The target was dephospho-CoA kinase from Alphaproteobacteria.

Target sequence: MIIVGLTGSVGTGKTEISKYLTRNKISVFESDKHVRKIHDKKTIQEKLFKAFPEAISEKKINRRTLAEIVFNDQNKLNKLENIIHTELNKVQKKWIKKKLTERKKIVVLDVPLLFEKDNLEKYDLKILLTCSRNVQRIRVIKRKDWDVKRYDLTVSKQMSELEKKVLADKIIHTDRGKRYALSEINTVLCELKYKKHRLTSSIIKEFN

Starting minibinder sequence: MAVVKDMSKKEIADAAIIIAKEALAILESGKSKENKKKIKRKKKVLKKLLKHVKDHINDEEFLKEALELVESLEKEL

In silico complex, binder last:
Amino acid sequence: MIIVGLTGSVGTGKTEISKYLTRNKISVFESDKHVRKIHDKKTIQEKLFKAFPEAISEKKINRRTLAEIVFNDQNKLNKLENIIHTELNKVQKKWIKKKLTERKKIVVLDVPLLFEKDNLEKYDLKILLTCSRNVQRIRVIKRKDWDVKRYDLTVSKQMSELEKKVLADKIIHTDRGKRYALSEINTVLCELKYKKHRLTSSIIKEFN
Amino acid sequence: MAVVKDMSKKEIADAAIIIAKEALAILESGKSKENKKKIKRKKKVLKKLLKHVKDHINDEEFLKEALELVESLEKEL
Repeated sequence: MIIVGLTGSVGTGKTEISKYLTRNKISVFESDKHVRKIHDKKTIQEKLFKAFPEAISEKKINRRTLAEIVFNDQNKLNKLENIIHTELNKVQKKWIKKKLTERKKIVVLDVPLLFEKDNLEKYDLKILLTCSRNVQRIRVIKRKDWDVKRYDLTVSKQMSELEKKVLADKIIHTDRGKRYALSEINTVLCELKYKKHRLTSSIIKEFN
Repeated sequence: MAVVKDMSKKEIADAAIIIAKEALAILESGKSKENKKKIKRKKKVLKKLLKHVKDHINDEEFLKEALELVESLEKEL
């Protein structure tokens, strides 16, 4: 089974590419969707209550308040990441084993901060979605709860686009029109049909 | 590496120096598990960048100077 990593900064059109892949019956692990489900788990809520009592609102962890608390405190961010990513790793490993049992040929993991924080050895191919800074900024500031200041702070805390481009196997420009980006995705999927598969044991080893 | 094929030798050298200096600044800020991961990723980027110019090091004085500086910074990592 070929495992593809898909990533891109906010405003690069990652969600639209993931929707396209799903419509074309490619199995996609949407990390952000799974993280939201993990936050709602009773066992995880209990851990978050102990770790971040200041983020509690109406007997639940307020995700926006929690994000603000950890945004400027690396120790609190590490604590949150350890709680959430421990569970996310278990969920992702189970999902990968299921896709291997189903004998899927190609799967895509949609992962924010793939180059900054993930195990790159998971992937047979790493795709970076990119667009010009101006296009990215315009798209982002139109979103609810986003402004220029929040965008600039978010980008400053991430790995540079150059570093990501050096680490990526494929770069897809999402500011050259939707048809162009989808054509590039299709070219990559066609090339992957001929790629040699890793052993199942070698794949599972990377998902610990 | 798709992006490196589009970069000039000077752009590669300048990027390598910046990334090496950033890695050293992270090390000096503290030896956490998170910082070790960041440094490891920057070392991987440096290795990929330098691979594209290593056979040309003697062709240009700025490449020689850049590689010597990057190697000096990497010894401190």

All structures and binding outcomes described here were predicted by computation, and none was measured experimentally.

The first round introduced p.Arg41Trp in the binder's second helix, and the modelled interface improved. Arginine had hydrogen-bonded to the backbone of target Phe115 and Asp118 and lain against Leu120 and Met159. Tryptophan instead bonded to the backbone of target Glu116 and packed against Glu116, Lys157, Gln158 and Met159, suggesting that this patch suited a broad ring with a hydrogen-bond donor. The pose also shifted, bringing binder Val3 onto target Asp169, Lys170 and Ile171. This variant became the parent sequence.

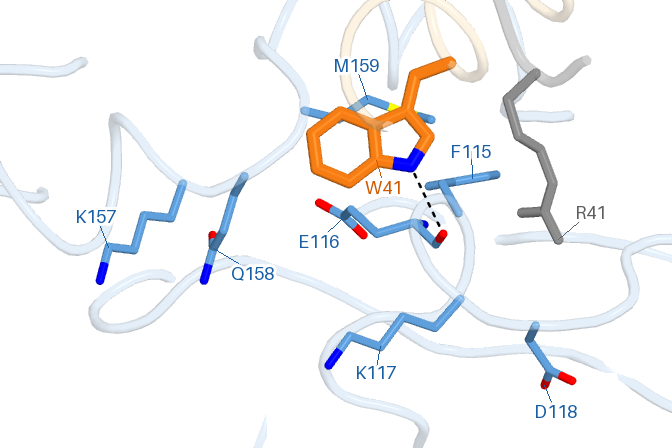
Replacement p.Arg41Trp, with the old side chain gray, the new one orange and target residues blue, including Phe115, Glu116 and Lys157 to Met159. Throughout, dashed lines are the polar contacts of just the one model drawn; the description keeps to bonds found in a majority of the models.

With p.Ala15Val in the first helix, the binder was predicted to bind more tightly. Alanine had only grazed target Leu162, whereas valine packed against it, probably filling a small hydrophobic gap. The replacement was carried forward.

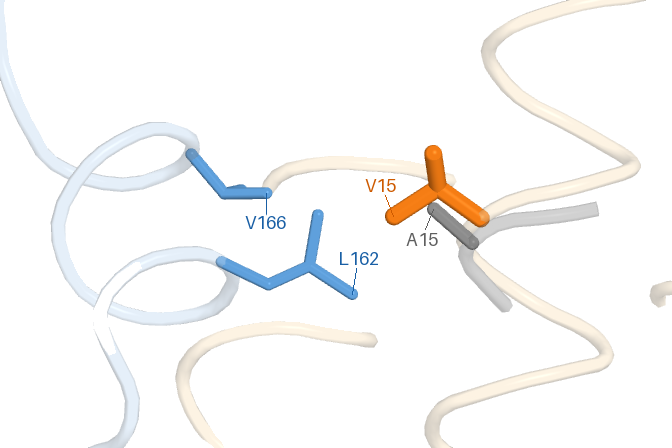
Replacement p.Ala15Val beside target Leu162 and Val166.

The next round combined p.Met1Lys, p.Trp41Met and p.Val45Leu, and predicted affinity was far lower. In the parent sequence, Met1 of the N-terminal loop had contacted target Leu162, Lys165 and Val166, while Val45 of the second helix had met target Glu163, Val166 and Leu167. Losing the tryptophan ring may have contributed, but no reliable pose emerged and the effects could not be separated. The variant was discarded.

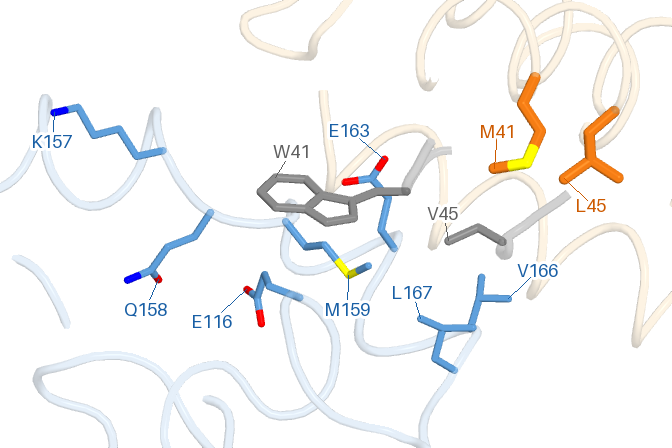
Replacements p.Trp41Met and p.Val45Leu laid onto the earlier pose, with target residues including Glu116, Met159, Glu163 and Val166.

Replacement p.Lys42Ile, in the second helix, was predicted to destabilize the complex severely and was dropped. Lysine had formed a salt bridge with target Glu163, which a hydrocarbon side chain cannot supply. That loss was a likely cause, although the variant's placement was uncertain.

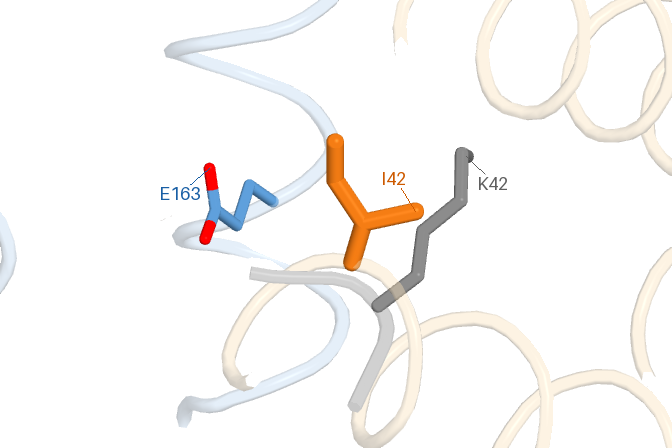
Replacement p.Lys42Ile beside target Glu163.

At the binder's N terminus, p.Met1Ile left predicted affinity about the same. Isoleucine kept methionine's contact with target Lys165 but not those with Leu162 and Val166, suggesting that these were dispensable. The parent sequence was retained.

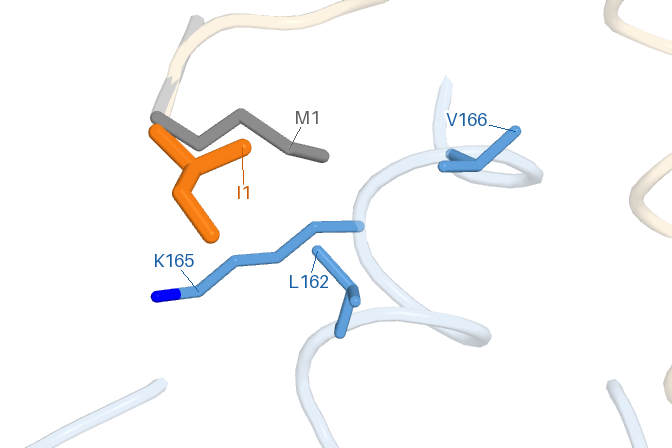
Replacement p.Met1Ile with target Leu162, Lys165 and Val166.

In the second helix, p.Lys48Leu was expected neither to help nor to hurt. Leucine still lay against target Val166 and Leu167 but lost lysine's hydrogen bonds to their backbone, and the bond from binder Lys44 to target Phe115 also disappeared. Packing thus appeared sufficient at position 48, though the replacement was not adopted.

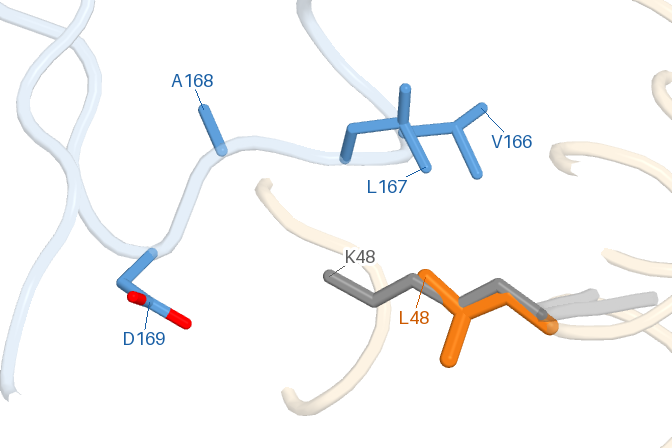
Replacement p.Lys48Leu with target Val166 to Asp169.

The charge reversal p.Glu34Lys, in the same helix, left the modelled interface about as favorable as before. Both side chains merely brushed target Ser156, consistent with a peripheral position. Binder Ile18 gained contact with target Leu162 without evident benefit, and the parent sequence stood.

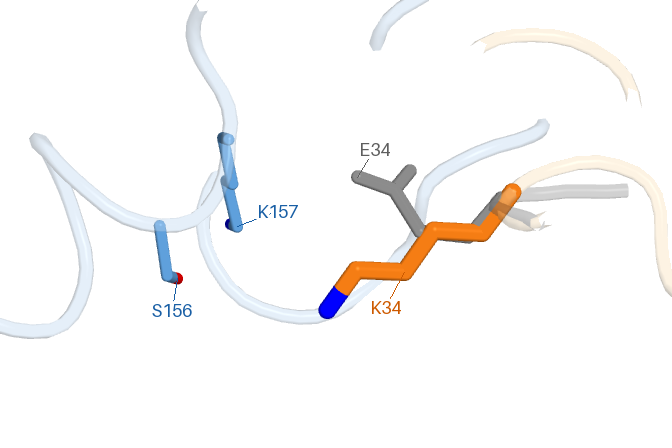
Replacement p.Glu34Lys near target Ser156 and Lys157.

With p.Val4Ser in the N-terminal loop, the binder was predicted to bind more weakly. Valine had rested on target Val166, whereas the small, polar serine found no lasting contact. Binder Met1 and Val3 also lost contacts, and new ones from Ala2, including a backbone hydrogen bond to target Ala168, apparently did not compensate. Valine was kept.

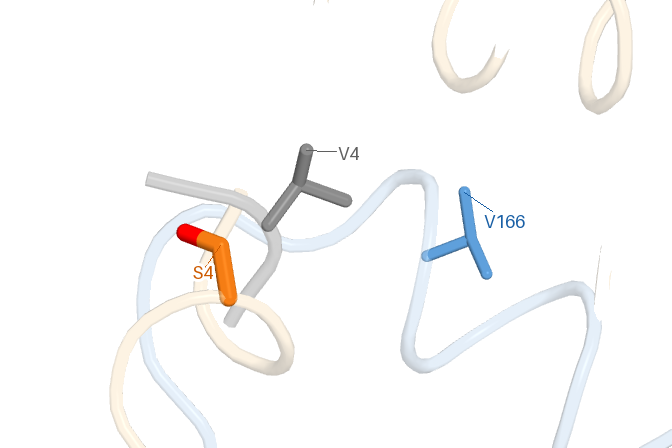
Replacement p.Val4Ser beside target Val166.

After p.Lys38Asp in the second helix, the modelled interface deteriorated sharply. Lysine had hydrogen-bonded to the backbone of target Ser156, but aspartate made no persistent contact, plausibly because it is shorter and cannot donate such a bond. Binder Ile19 also lost its packing against target Leu162. The variant was rejected.

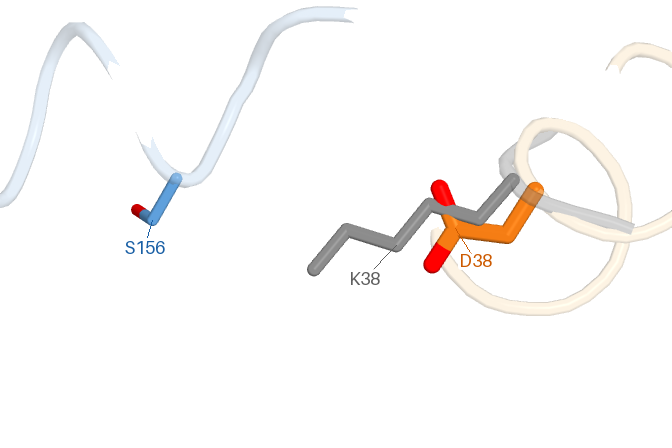
Replacement p.Lys38Asp beside target Ser156.

The reversion p.Trp41Arg gave much lower predicted affinity. Arginine still touched target Glu116 and Met159 but lacked tryptophan's backbone hydrogen bond and its packing against target Lys157 and Gln158. This supported a preference for the indole ring, which stayed in the parent sequence.

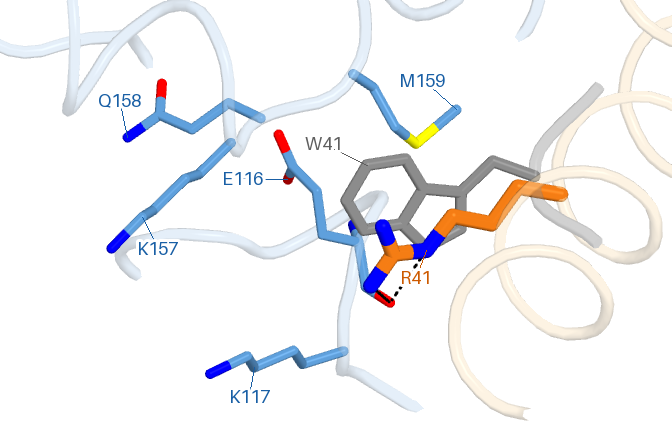
Replacement p.Trp41Arg with target Glu116, Lys117 and Lys157 to Met159.

Together, p.Ala2Gly, p.Ile19Phe and p.Lys33Met made little difference to predicted binding and were not kept. In the first helix, phenylalanine preserved isoleucine's contact with target Leu162 and also reached Glu163. Binder positions 2 (loop) and 33 (second helix) only skimmed the target before and after. Opposing effects could not be excluded.

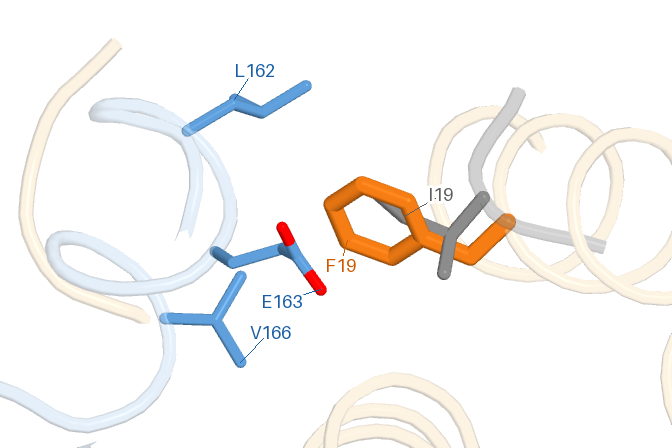
Replacement p.Ile19Phe with target Leu162, Glu163 and Val166.

A round combining p.Val4Leu, p.Lys48Asp and p.Leu49Ile was expected to hurt binding greatly. All three original residues, from the loop and second helix, had converged on target Val166, and the variant could not be placed with confidence. Since leucine had been tolerated at position 48, losing the positive charge seemed an insufficient explanation. A carboxylate beside this hydrophobic patch, or altered shape at positions 4 and 49, might have been responsible. None was retained.

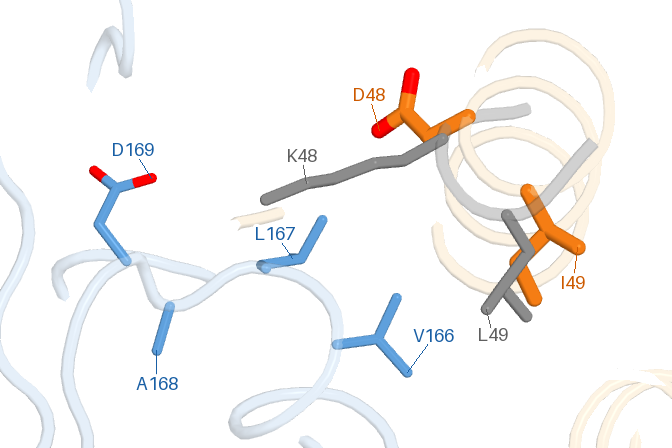
Replacements p.Lys48Asp and p.Leu49Ile laid onto the earlier pose, with target Val166 to Asp169.

The set p.Met1Pro, p.Lys44Phe and p.Val45Arg was predicted to destabilize the complex strongly and was discarded. Phenylalanine could not reproduce the hydrogen bond from Lys44, in the binder's second helix, to the backbone of target Phe115. Arginine may also have crowded the space valine had occupied against target Glu163, Val166 and Leu167. Without a dependable pose or separate variants, the cause remained unresolved.

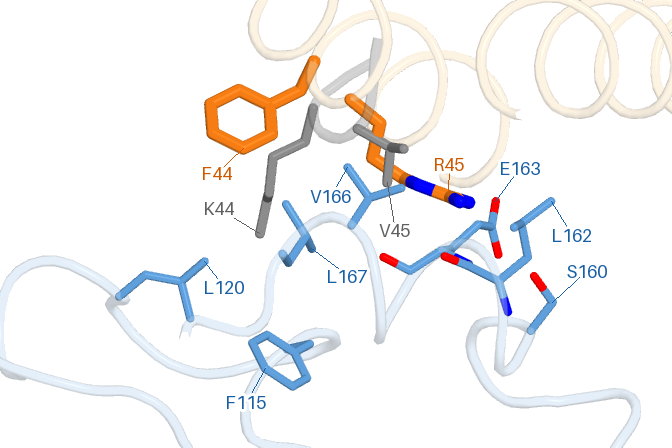
Replacements p.Lys44Phe and p.Val45Arg laid onto the earlier pose, with target residues including Phe115, Glu163, Val166 and Leu167.

For p.Val4Ala, predicted affinity was lower, and the parent sequence was kept. Like serine, alanine lost contact with target Val166, while binder Ala2 bonded to the backbone of target Ala168 and binder Met1 and Val3 shed contacts. Because alanine is nonpolar, insufficient bulk seemed to explain both results better than polarity.

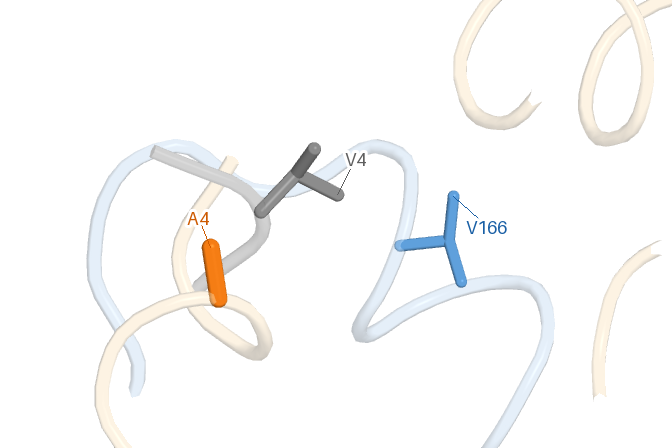
Replacement p.Val4Ala beside target Val166.

When p.Lys38His, p.Val45Ala and p.Glu76Leu were combined, the modelled interface improved. Histidine preserved the hydrogen bond to the backbone of target Ser156. Alanine kept contact with target Glu163 and Val166 but lost Leu167, and position 76, in the binder's third helix, had no stable contact in either form. Binder Ile18, Lys42 and Lys44 gained packing against target Leu162, Glu163 and Leu120, respectively. The smaller alanine may have let the helices settle closer, but no single replacement could be credited. All three entered the parent sequence.

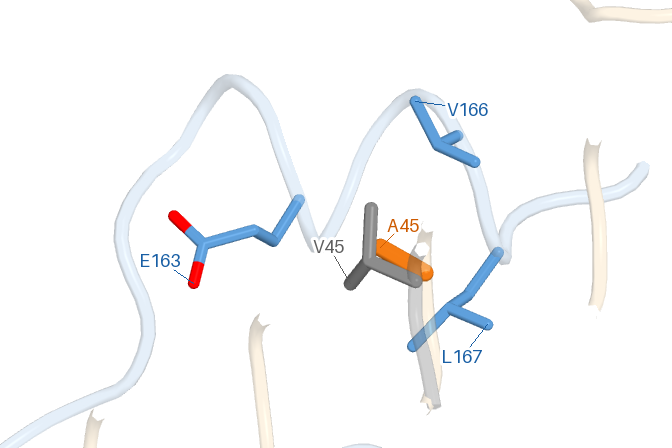
Replacement p.Val45Ala with target Glu163, Val166 and Leu167.

With p.Leu73Phe in the third helix, the binder was predicted to bind more weakly. Neither side chain consistently touched the target, yet binder Ile19 and Lys42 lost packing against target Leu162 and Glu163, and binder Lys48 lost its hydrogen bond to target Leu167. The larger ring may have acted indirectly by disturbing the helical bundle. Leucine was retained.

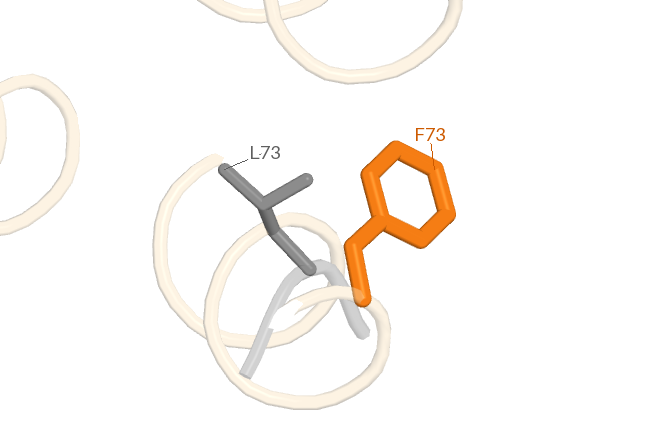
Replacement p.Leu73Phe, with the old binder laid onto the new pose and no target residue close enough to draw.

The best design carried p.Ala15Val, p.Lys38His, p.Arg41Trp, p.Val45Ala and p.Glu76Leu. Its interface was confidently modelled, and its predicted affinity was far higher than that of the starting binder.

Final sequence: MAVVKDMSKKEIADVAIIIAKEALAILESGKSKENKKHIKWKKKALKKLLKHVKDHINDEEFLKEALELVESLEKLL

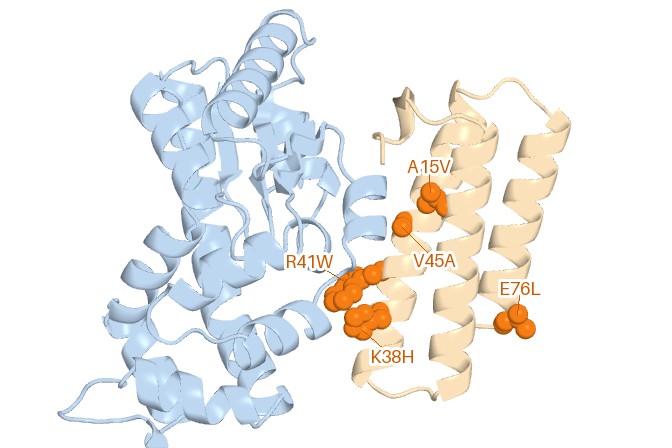
The final complex, with the target pale blue, the binder pale orange and side chains that differ from the start as orange spheres.

Overall, the predictions favored a second helix with tryptophan at position 41 against target Glu116 and Lys157 to Met159, lysine at 42 opposite target Glu163, and a hydrogen-bond donor such as histidine or lysine at 38 for target Ser156. They also favored hydrophobic cover of target Leu162 by binder Val15, flanked by Ile18 and Ile19, and of target Val166 by binder Val4, alongside Leu49. Support for a small residue at binder position 45 and lysine at 44 came only from combined replacements, while positions 1, 34 and 48 each tolerated a change. The predictions argued against aspartate at 38, arginine at 41, removing the salt bridge at 42, shrinking the side chain at 4, and placing a bulky ring at 73, even though it lay away from the interface.